# Varying a nanobody against a YqcC-like domain-containing protein

Target, a YqcC-like domain-containing protein: MTSHSIILQRLAQLEQILRDHQLWQQSAPEPQALSSDQPFCLDTLHPLEWLQWVLIPRLAALVETGGELPANMAVTPYFEMALEPQLSVRPVLLVTLSQLDGLFAQESV

Starting nanobody, numbered sequentially along the chain: EVQLVESGGGLVQPGGSLRLSCAASGFTFKYYPMSWVRQAPGKGLEWIGRIWPGGGTEYNPSLESLVTISRDNSKNTLYLQMNSLRAEDTATYYCARQDYSNNLEPTDSYYWGQGTTVTVSS

Structure prediction before any mutation:
């Protein structure tokens, strides 16, 4: 599956970006923080925490099991709004997130 | 091929402790929530708890003081520590992998191991 391998490649790039900027956490947030009912866990997690602890592992697992992919997933707008403007990782992260979102933009017929 | 192999079961005296292991292969263990579930003879399934990829845990409230779930993602192994065991803890214990749906939420769809039997008897 070409799109599945590209999705996994983009997820690996996101992980590496966080690691390269010393933003990859070694310890998970409190379990309650991951159980938020709000989109992106916006009330309990920093955007980069949601990326590392929710998006990356869950999407990678979904792809690995061959499950139906999310339709019209678009996470880049949230990160554009929520990331600090002067964060050094912001430009490269947003480019990679946009590339990931593009893999889920299916044209309606 | 996905495999989950439980081990560490056996005969234990009341008040004793036991640690069960679950060896995982055939999938990227660190991505998945993992659960322990048990079934006493002649009874239905009883969910014990779940551990998320990052190590956060959720427990059946009735068992929370007796059990601890942990994982070692580098060894692809899930653990269940049980303490102060009672006769009613006699059961077959299963580890299970939970899958995600396309909205990235855990589903009720599990991949099960074959189980390991724990007998608590004098």
């Amino acid at each position: 599956m070409t799109s599945h391998s590209i999705i996994l490649q983009r997820l690996a790039q996101l992980e590496q970006i966080l690691r390269d900027h010393q933003l990859w956490q070694q310890s998970a947030p409190e379990p309650q923080a991951l159980s938020s009912d709000q989109p992106f866990c916006l009330d309990t997690l920093h955007p980069l925490e949601w990326l590392q602890w929710v998006l990356i592992p869950r999407l990678a697992a979904l792809v690995e099991t061959g499950g139906e992919l999310p339709a019209n997933m678009a996470v880049t707008p949230y990160f554009e709004m929520a990331l600090e403007p002067q964060l050094s990782v912001r430009p490269v992260l947003l480019v990679t997130l946009s590339q990931l979102d593009g893999l889920f933009a299916q044209e309606s017929v | 091929e996905v495999q989950l192999v439980e081990s560490g079961g056996g005969l234990v005296q009341p008040g004793g402790s036991l640690r069960l292991s679950c060896a995982a292969s055939g999938f990227t263990f660190k991505y998945y929530p993992m659960s322990w579930v048990r079934q006493a003879p002649g009874k239905g399934l009883e969910w014990i708890g779940r551990i998320w990829p990052g190590g956060g845990t959720e427990y059946n409230p009735s068992l929370e003081s007796l059990v601890t779930i942990s994982r070692d993602n580098s060894k692809n192994t899930l653990y269940l520590q049980m303490n102060s065991l009672r006769a009613e803890d006699t059961a077959t214990y299963y580890c299970a992998r939970q899958d995600y749906s396309n909205n990235l939420e855990p589903t009720d769809s599990y991949y099960w191991g074959q189980g390991t039997t724990v007998t608590v008897s004098s």

All structures and binding effects described here came from computation, not measurement.

## 1. L104W

The replacement L104W, in the binder's CDR3 loop, was predicted to bind worse than the starting sequence, which remained the working design. Leucine lay against target R58 and L59, with a backbone hydrogen bond to R58. Tryptophan kept these contacts and reached target L55, P70 and M73, but binder Y31 lost target A61 and binder N102 lost target E68. Accommodating the ring may have unsettled the rest of the interface.

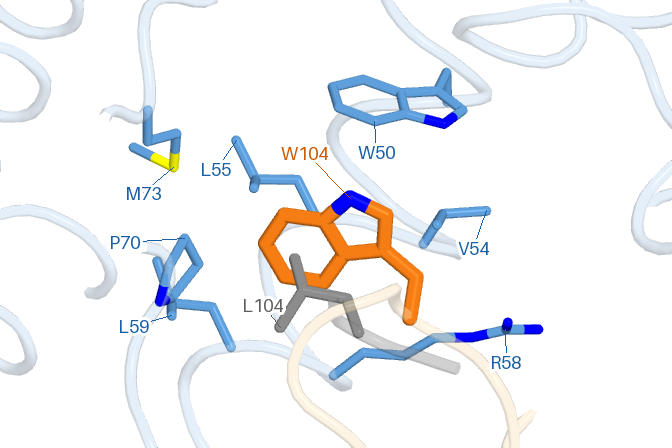
L104W near target L55, R58, L59, P70 and M73, with the old side chain gray, the new one orange and target residues blue. The close-ups each come from a single predicted structure, whose polar contacts are dashed; some don't hold up in repeat predictions, and the text doesn't count them.

## 2. W52Y

For W52Y, in CDR2, the prediction was weaker binding than the working design. Tryptophan only grazed target R58, whereas tyrosine rested on target P31. These contacts did not explain the loss.

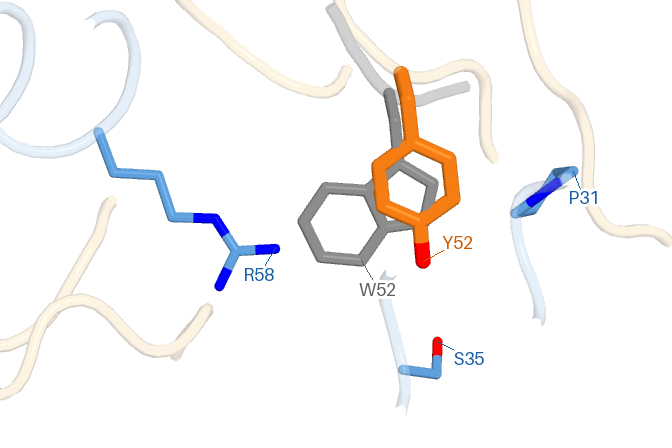
W52Y with target P31, S35 and R58.

## 3. W52Q

Next to the working design, the W52Q mutant was expected to bind worse. Glutamine made no lasting contact with the target. Together with the tyrosine result, this suggested that the large tryptophan ring mattered, perhaps by supporting the loop's shape.

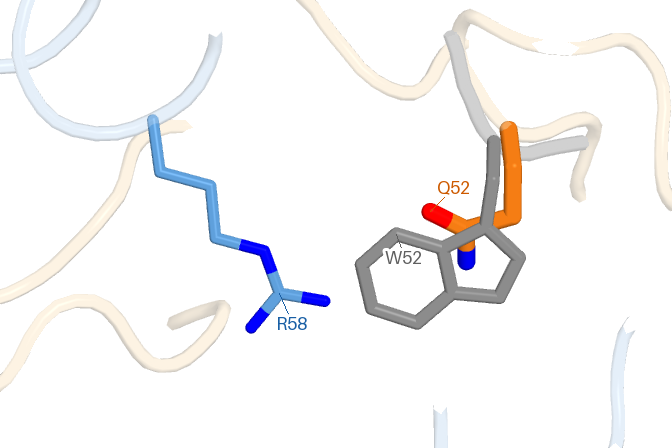
W52Q beside target R58.

## 4. T28V, Y32F, E105D and P106R

T28V and Y32F in CDR1, with E105D and P106R in CDR3, left the predicted hold far looser. The mutant could not be placed reliably on the target. It lacked the hydroxyls of T28 and Y32, both hydrogen-bond partners of target E64, and added a positive charge near target R58. Either change could have hurt.

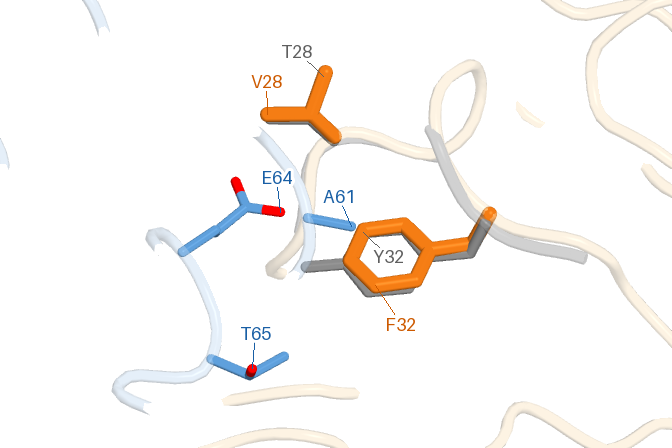
Y32F and T28V laid onto the earlier pose, with target A61, E64 and T65.

## 5. Y31T, D99G, N102F and L104D

According to the prediction, Y31T in CDR1 with D99G, N102F and L104D in CDR3 made the binder far worse at holding the target. No dependable complex emerged. Binder Y31 had covered target P57, A60 and A61, and binder L104 had met target L59, so lost nonpolar contact was one possible cause.

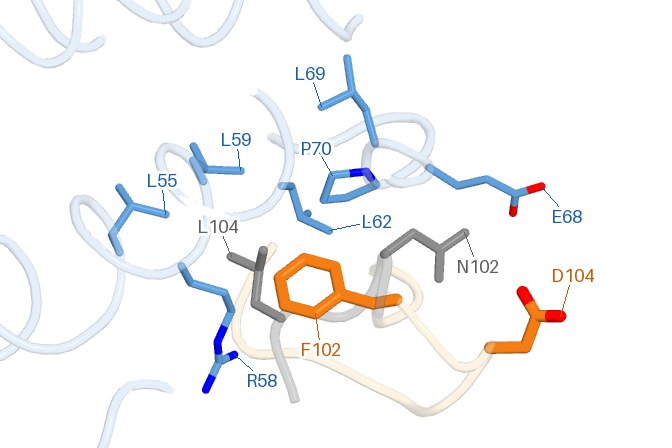
N102F and L104D with target R58, L59, E68 and L69.

## 6. T28N, Y31W, G56M and Y100W

Compared with the working design, the mutant carrying T28N, Y31W, G56M and Y100W was computed to bind far worse, and its placement was uncertain. The replacements spanned all three loops, including binder T28, which had bonded to target E64, and binder Y100, which had leaned on target R58 and A61. Their effects could not be separated.

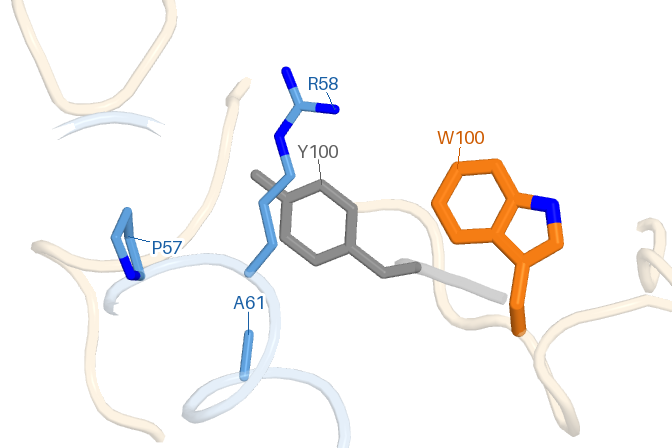
Y100W laid onto the earlier pose, with target P57, R58 and A61.

## 7. F27S, K30R, Y32Q and N102V

With F27S, K30R and Y32Q in CDR1 and N102V in CDR3, predicted binding improved, and this mutant became the working design. The binder shifted on the target. Its R30 formed a salt bridge with target E15, where lysine had lacked a steady partner, and its S27 made a backbone hydrogen bond to target E64. Binder Q32 gave up tyrosine's contacts with target E64 and T65, and bonded to the target backbone at P57 instead of A61.

Binder V102 touched target L69 as well as E68, and binder V2 met target T65. Binder T28 lost its backbone bond to target E64 but settled against that residue and A60, while binder Y31 left target A61. The new charge pair and altered seating plausibly helped, though no replacement could take sole credit.

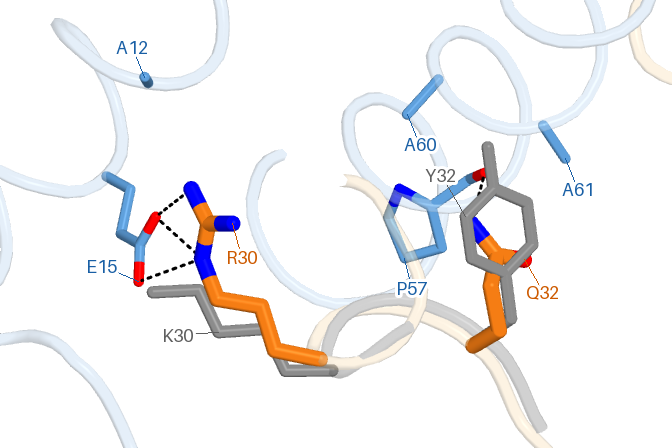
Y32Q and K30R with target E15, P57 and A61, the old binder laid onto the new pose.

## 8. L104F

Next to the new working design, L104F was predicted to bind far worse. Leucine had still rested on target R58 and L59, whereas phenylalanine gave no trustworthy arrangement. Like the tryptophan result, this suggested that the site suited a branched aliphatic side chain better than a rigid ring.

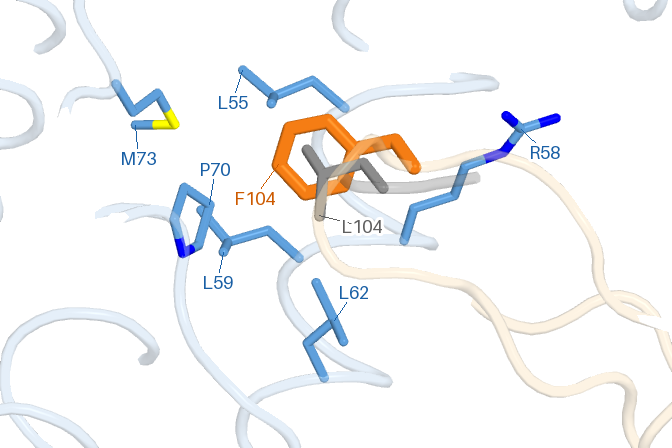
L104F among target L55, R58, L59, L62, P70 and M73.

## 9. Q32H, G54A, P106H and Y111I

Q32H, G54A, P106H and Y111I left the modelled grip much looser, with the binder's position unresolved. Its Q32 had bonded to target P57, its P106 had lain against target R58, and its Y111 against target T65. Disturbing any of these could have contributed.

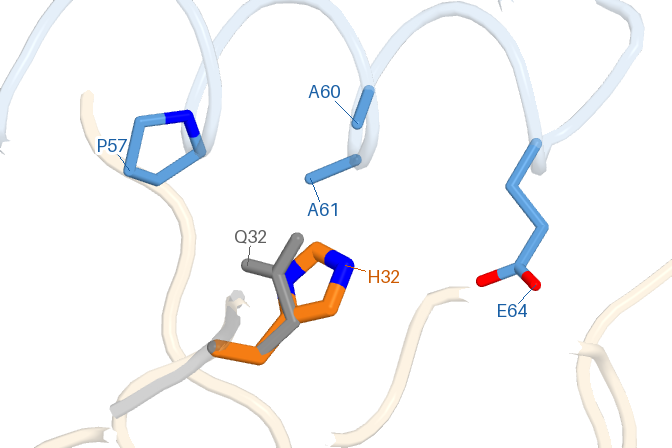
Q32H laid onto the earlier pose, with target P57, A60, A61 and E64.

## 10. Q32Y, W52F, P53F and Y100F

By the prediction, Q32Y, W52F, P53F and Y100F made a far poorer binder, with no reliable bound structure. In the working design, binder W52 sat on target A28 and L34, and binder P53 on target W53. Extra bulk at binder positions 32 and 53 may have spoiled the fit.

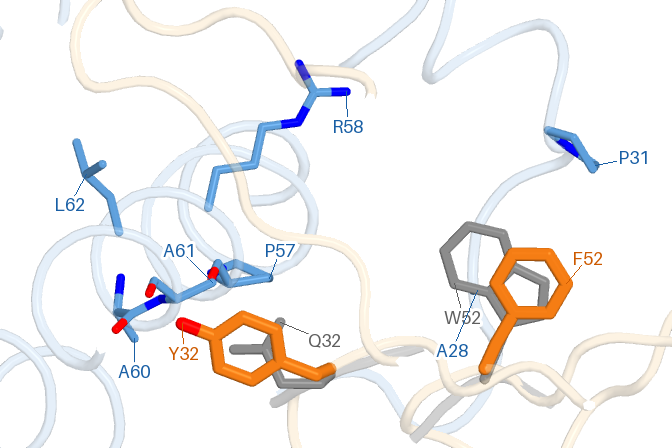
W52F and Q32Y laid onto the earlier pose, with target A28, P31, P57 and A61.

## 11. R30Q, W52V, L104W and E105W

Against the working design, the combination of R30Q, W52V, L104W and E105W was computed to bind far worse. Its contacts were uncertain. It removed the charge that paired with target E15, shrank the side chain facing target A28 and L34, and repeated the unfavorable L104W, so several losses may have added up.

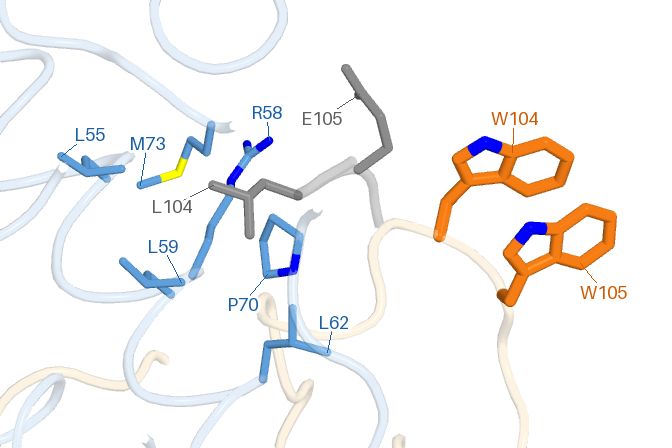
L104W and E105W laid onto the earlier pose, with target R58, L59 and P70.

## 12. G26R, Y100D, V102Y and L104S

For G26R, Y100D, V102Y and L104S, predicted binding weakened greatly, and no clear placement was found. Binder Y100 and L104 had covered target R58, L59 and A61. Small polar side chains probably could not replace that surface, even with aspartate's negative charge near the arginine.

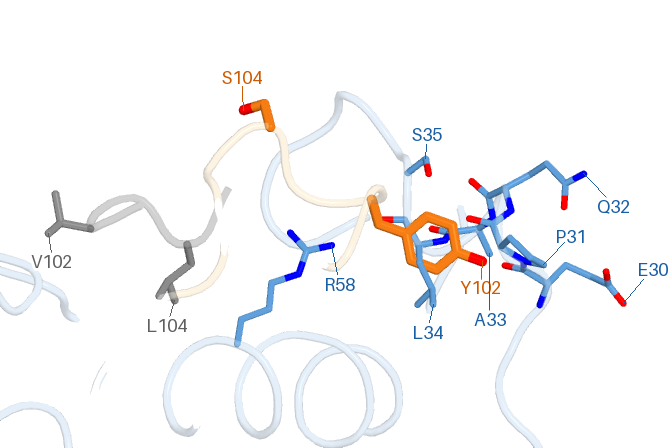
L104S and V102Y laid onto the earlier pose, with target E30 through S35 and R58.

## 13. R30P

Beside the working design, R30P was expected to bind far worse, and its bound position was unclear. Proline could not form arginine's salt bridge with target E15. Because it also restricts the backbone, the loss may have reflected a distorted CDR1 as well as the missing charge.

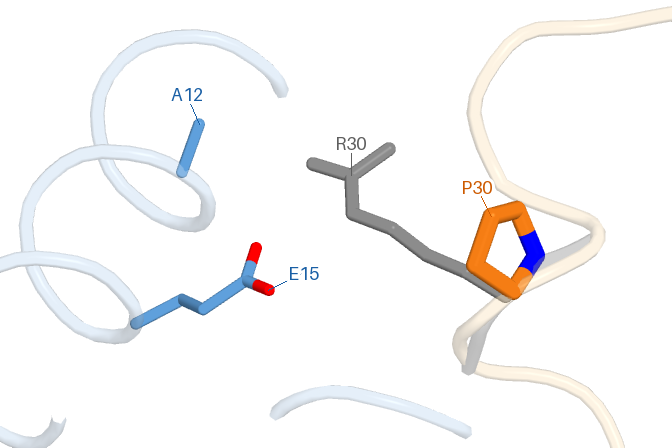
R30P laid onto the earlier pose, with target A12 and E15.

## 14. R97H

R97H, at the base of CDR3, left the predicted hold far looser, without a convincing complex. Arginine had touched target A61, bonded to its backbone and formed a salt bridge with target E64. Histidine, shorter and mostly uncharged, probably could not serve both partners.

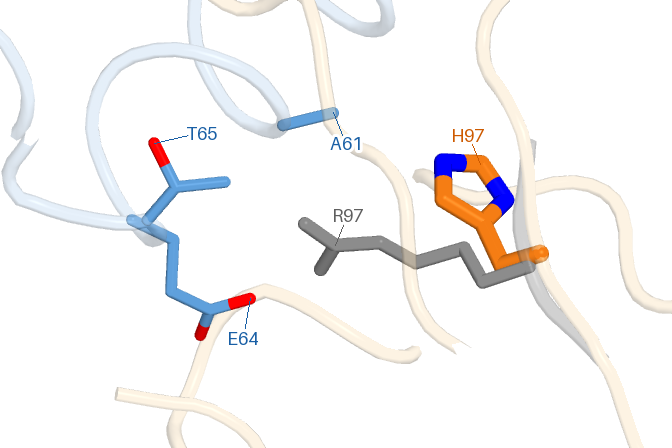
R97H laid onto the earlier pose, with target A61, E64 and T65.

## 15. E58F

According to the prediction, E58F in CDR2 made the binder about as good as before, and it was not kept. Glutamate only brushed target P31, and phenylalanine found no stable partner. Binder T28 regained its backbone bond to target E64, and binder W52 traded target L34 for P31. Binder position 58 appeared to be peripheral.

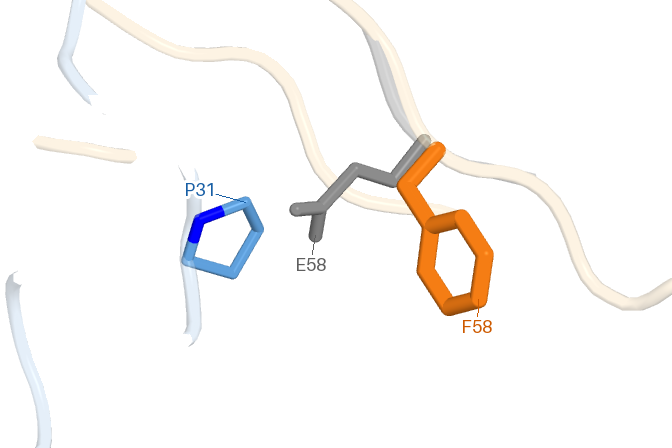
E58F near target P31.

## 16. Y31W

Compared with the working design, Y31W was predicted to bind better, and it was carried forward. Tyrosine had lain against target E15, W24, I56, P57 and A60, with a hydrogen bond to E15. Tryptophan preserved all of this and extended to target L11 and A12. Its larger ring likely filled this mostly nonpolar site more completely while still offering a hydrogen-bond donor. The same replacement had appeared in mutant 6, but on a different background and with three others.

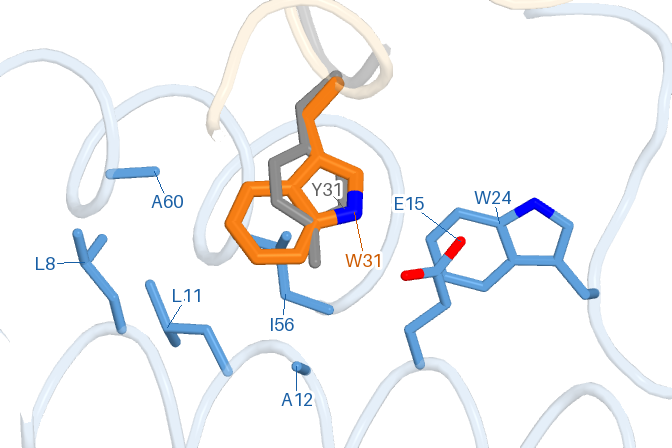
Y31W among target L11, A12, E15, W24, I56 and A60.

## 17. P53F

For P53F, in CDR2, computed binding was far weaker than for the updated working design. Proline touched target W53, while phenylalanine also reached target W24, Q52 and P57. However, binder V2 lost target E64 and T65, so the ring may have tilted the binder away from that edge.

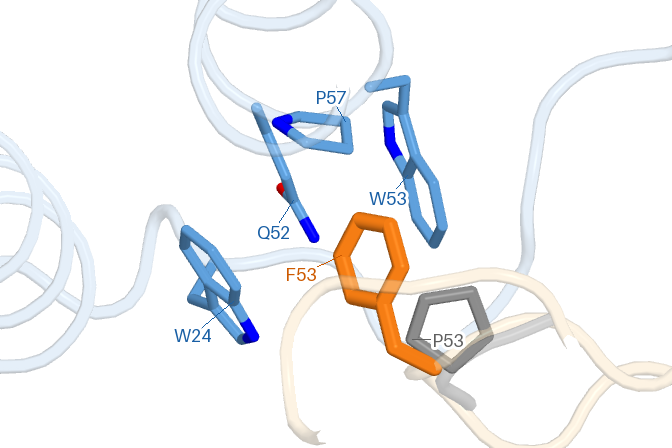
P53F with target W24, Q52, W53 and P57.

## 18. S27N

Next to the working design, S27N in CDR1 was predicted to bind about equally well, and it was not retained. Serine and asparagine both merely skimmed target L8 and E64, which probably explained the indifference.

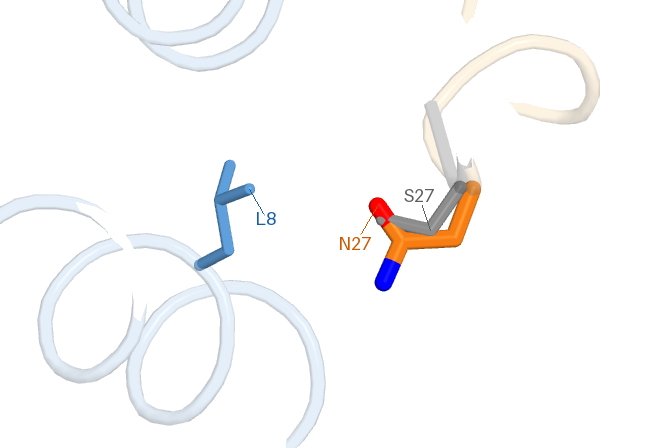
S27N near target L8.

## The final design and what the predictions favored

The best design was mutant 16, carrying F27S, K30R, Y31W, Y32Q and N102V. It was predicted to bind far better than the start, with a confidently modelled interface.

Final sequence: EVQLVESGGGLVQPGGSLRLSCAASGSTFRWQPMSWVRQAPGKGLEWIGRIWPGGGTEYNPSLESLVTISRDNSKNTLYLQMNSLRAEDTATYYCARQDYSVNLEPTDSYYWGQGTTVTVSS

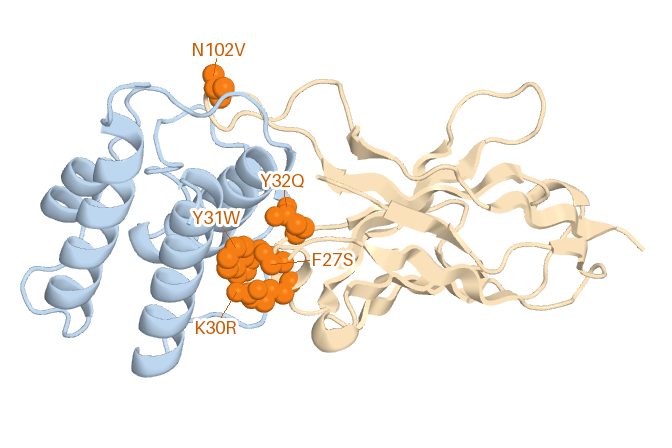
The final complex, with the target pale blue, the binder pale orange and side chains that differ from the start as orange spheres.

In CDR1, the predictions favored tryptophan at position 31, against the nonpolar target surface around L11, W24 and I56. Arginines at binder positions 30 and 97 paired with target E15 and E64, respectively. The polar binder residues T28 and Q32 supplied hydrogen bonds to target E64 and the P57 backbone.

In CDR2, the favored arrangement placed the broad W52 ring on target A28, L34 and W53, with compact binder P53 beside it. In CDR3, aromatic Y100 and aliphatic L104 covered the target helix at R58, L59 and A61, while binder V102 met target E68 and L69.

The predictions tolerated the replacements S27N and E58F at the margins. They disfavored aromatic rings at binder positions 53 and 104, smaller side chains at 52, proline at 30 and histidine at 97. Added bulk was favored only where it extended the contact surface without costing contacts elsewhere.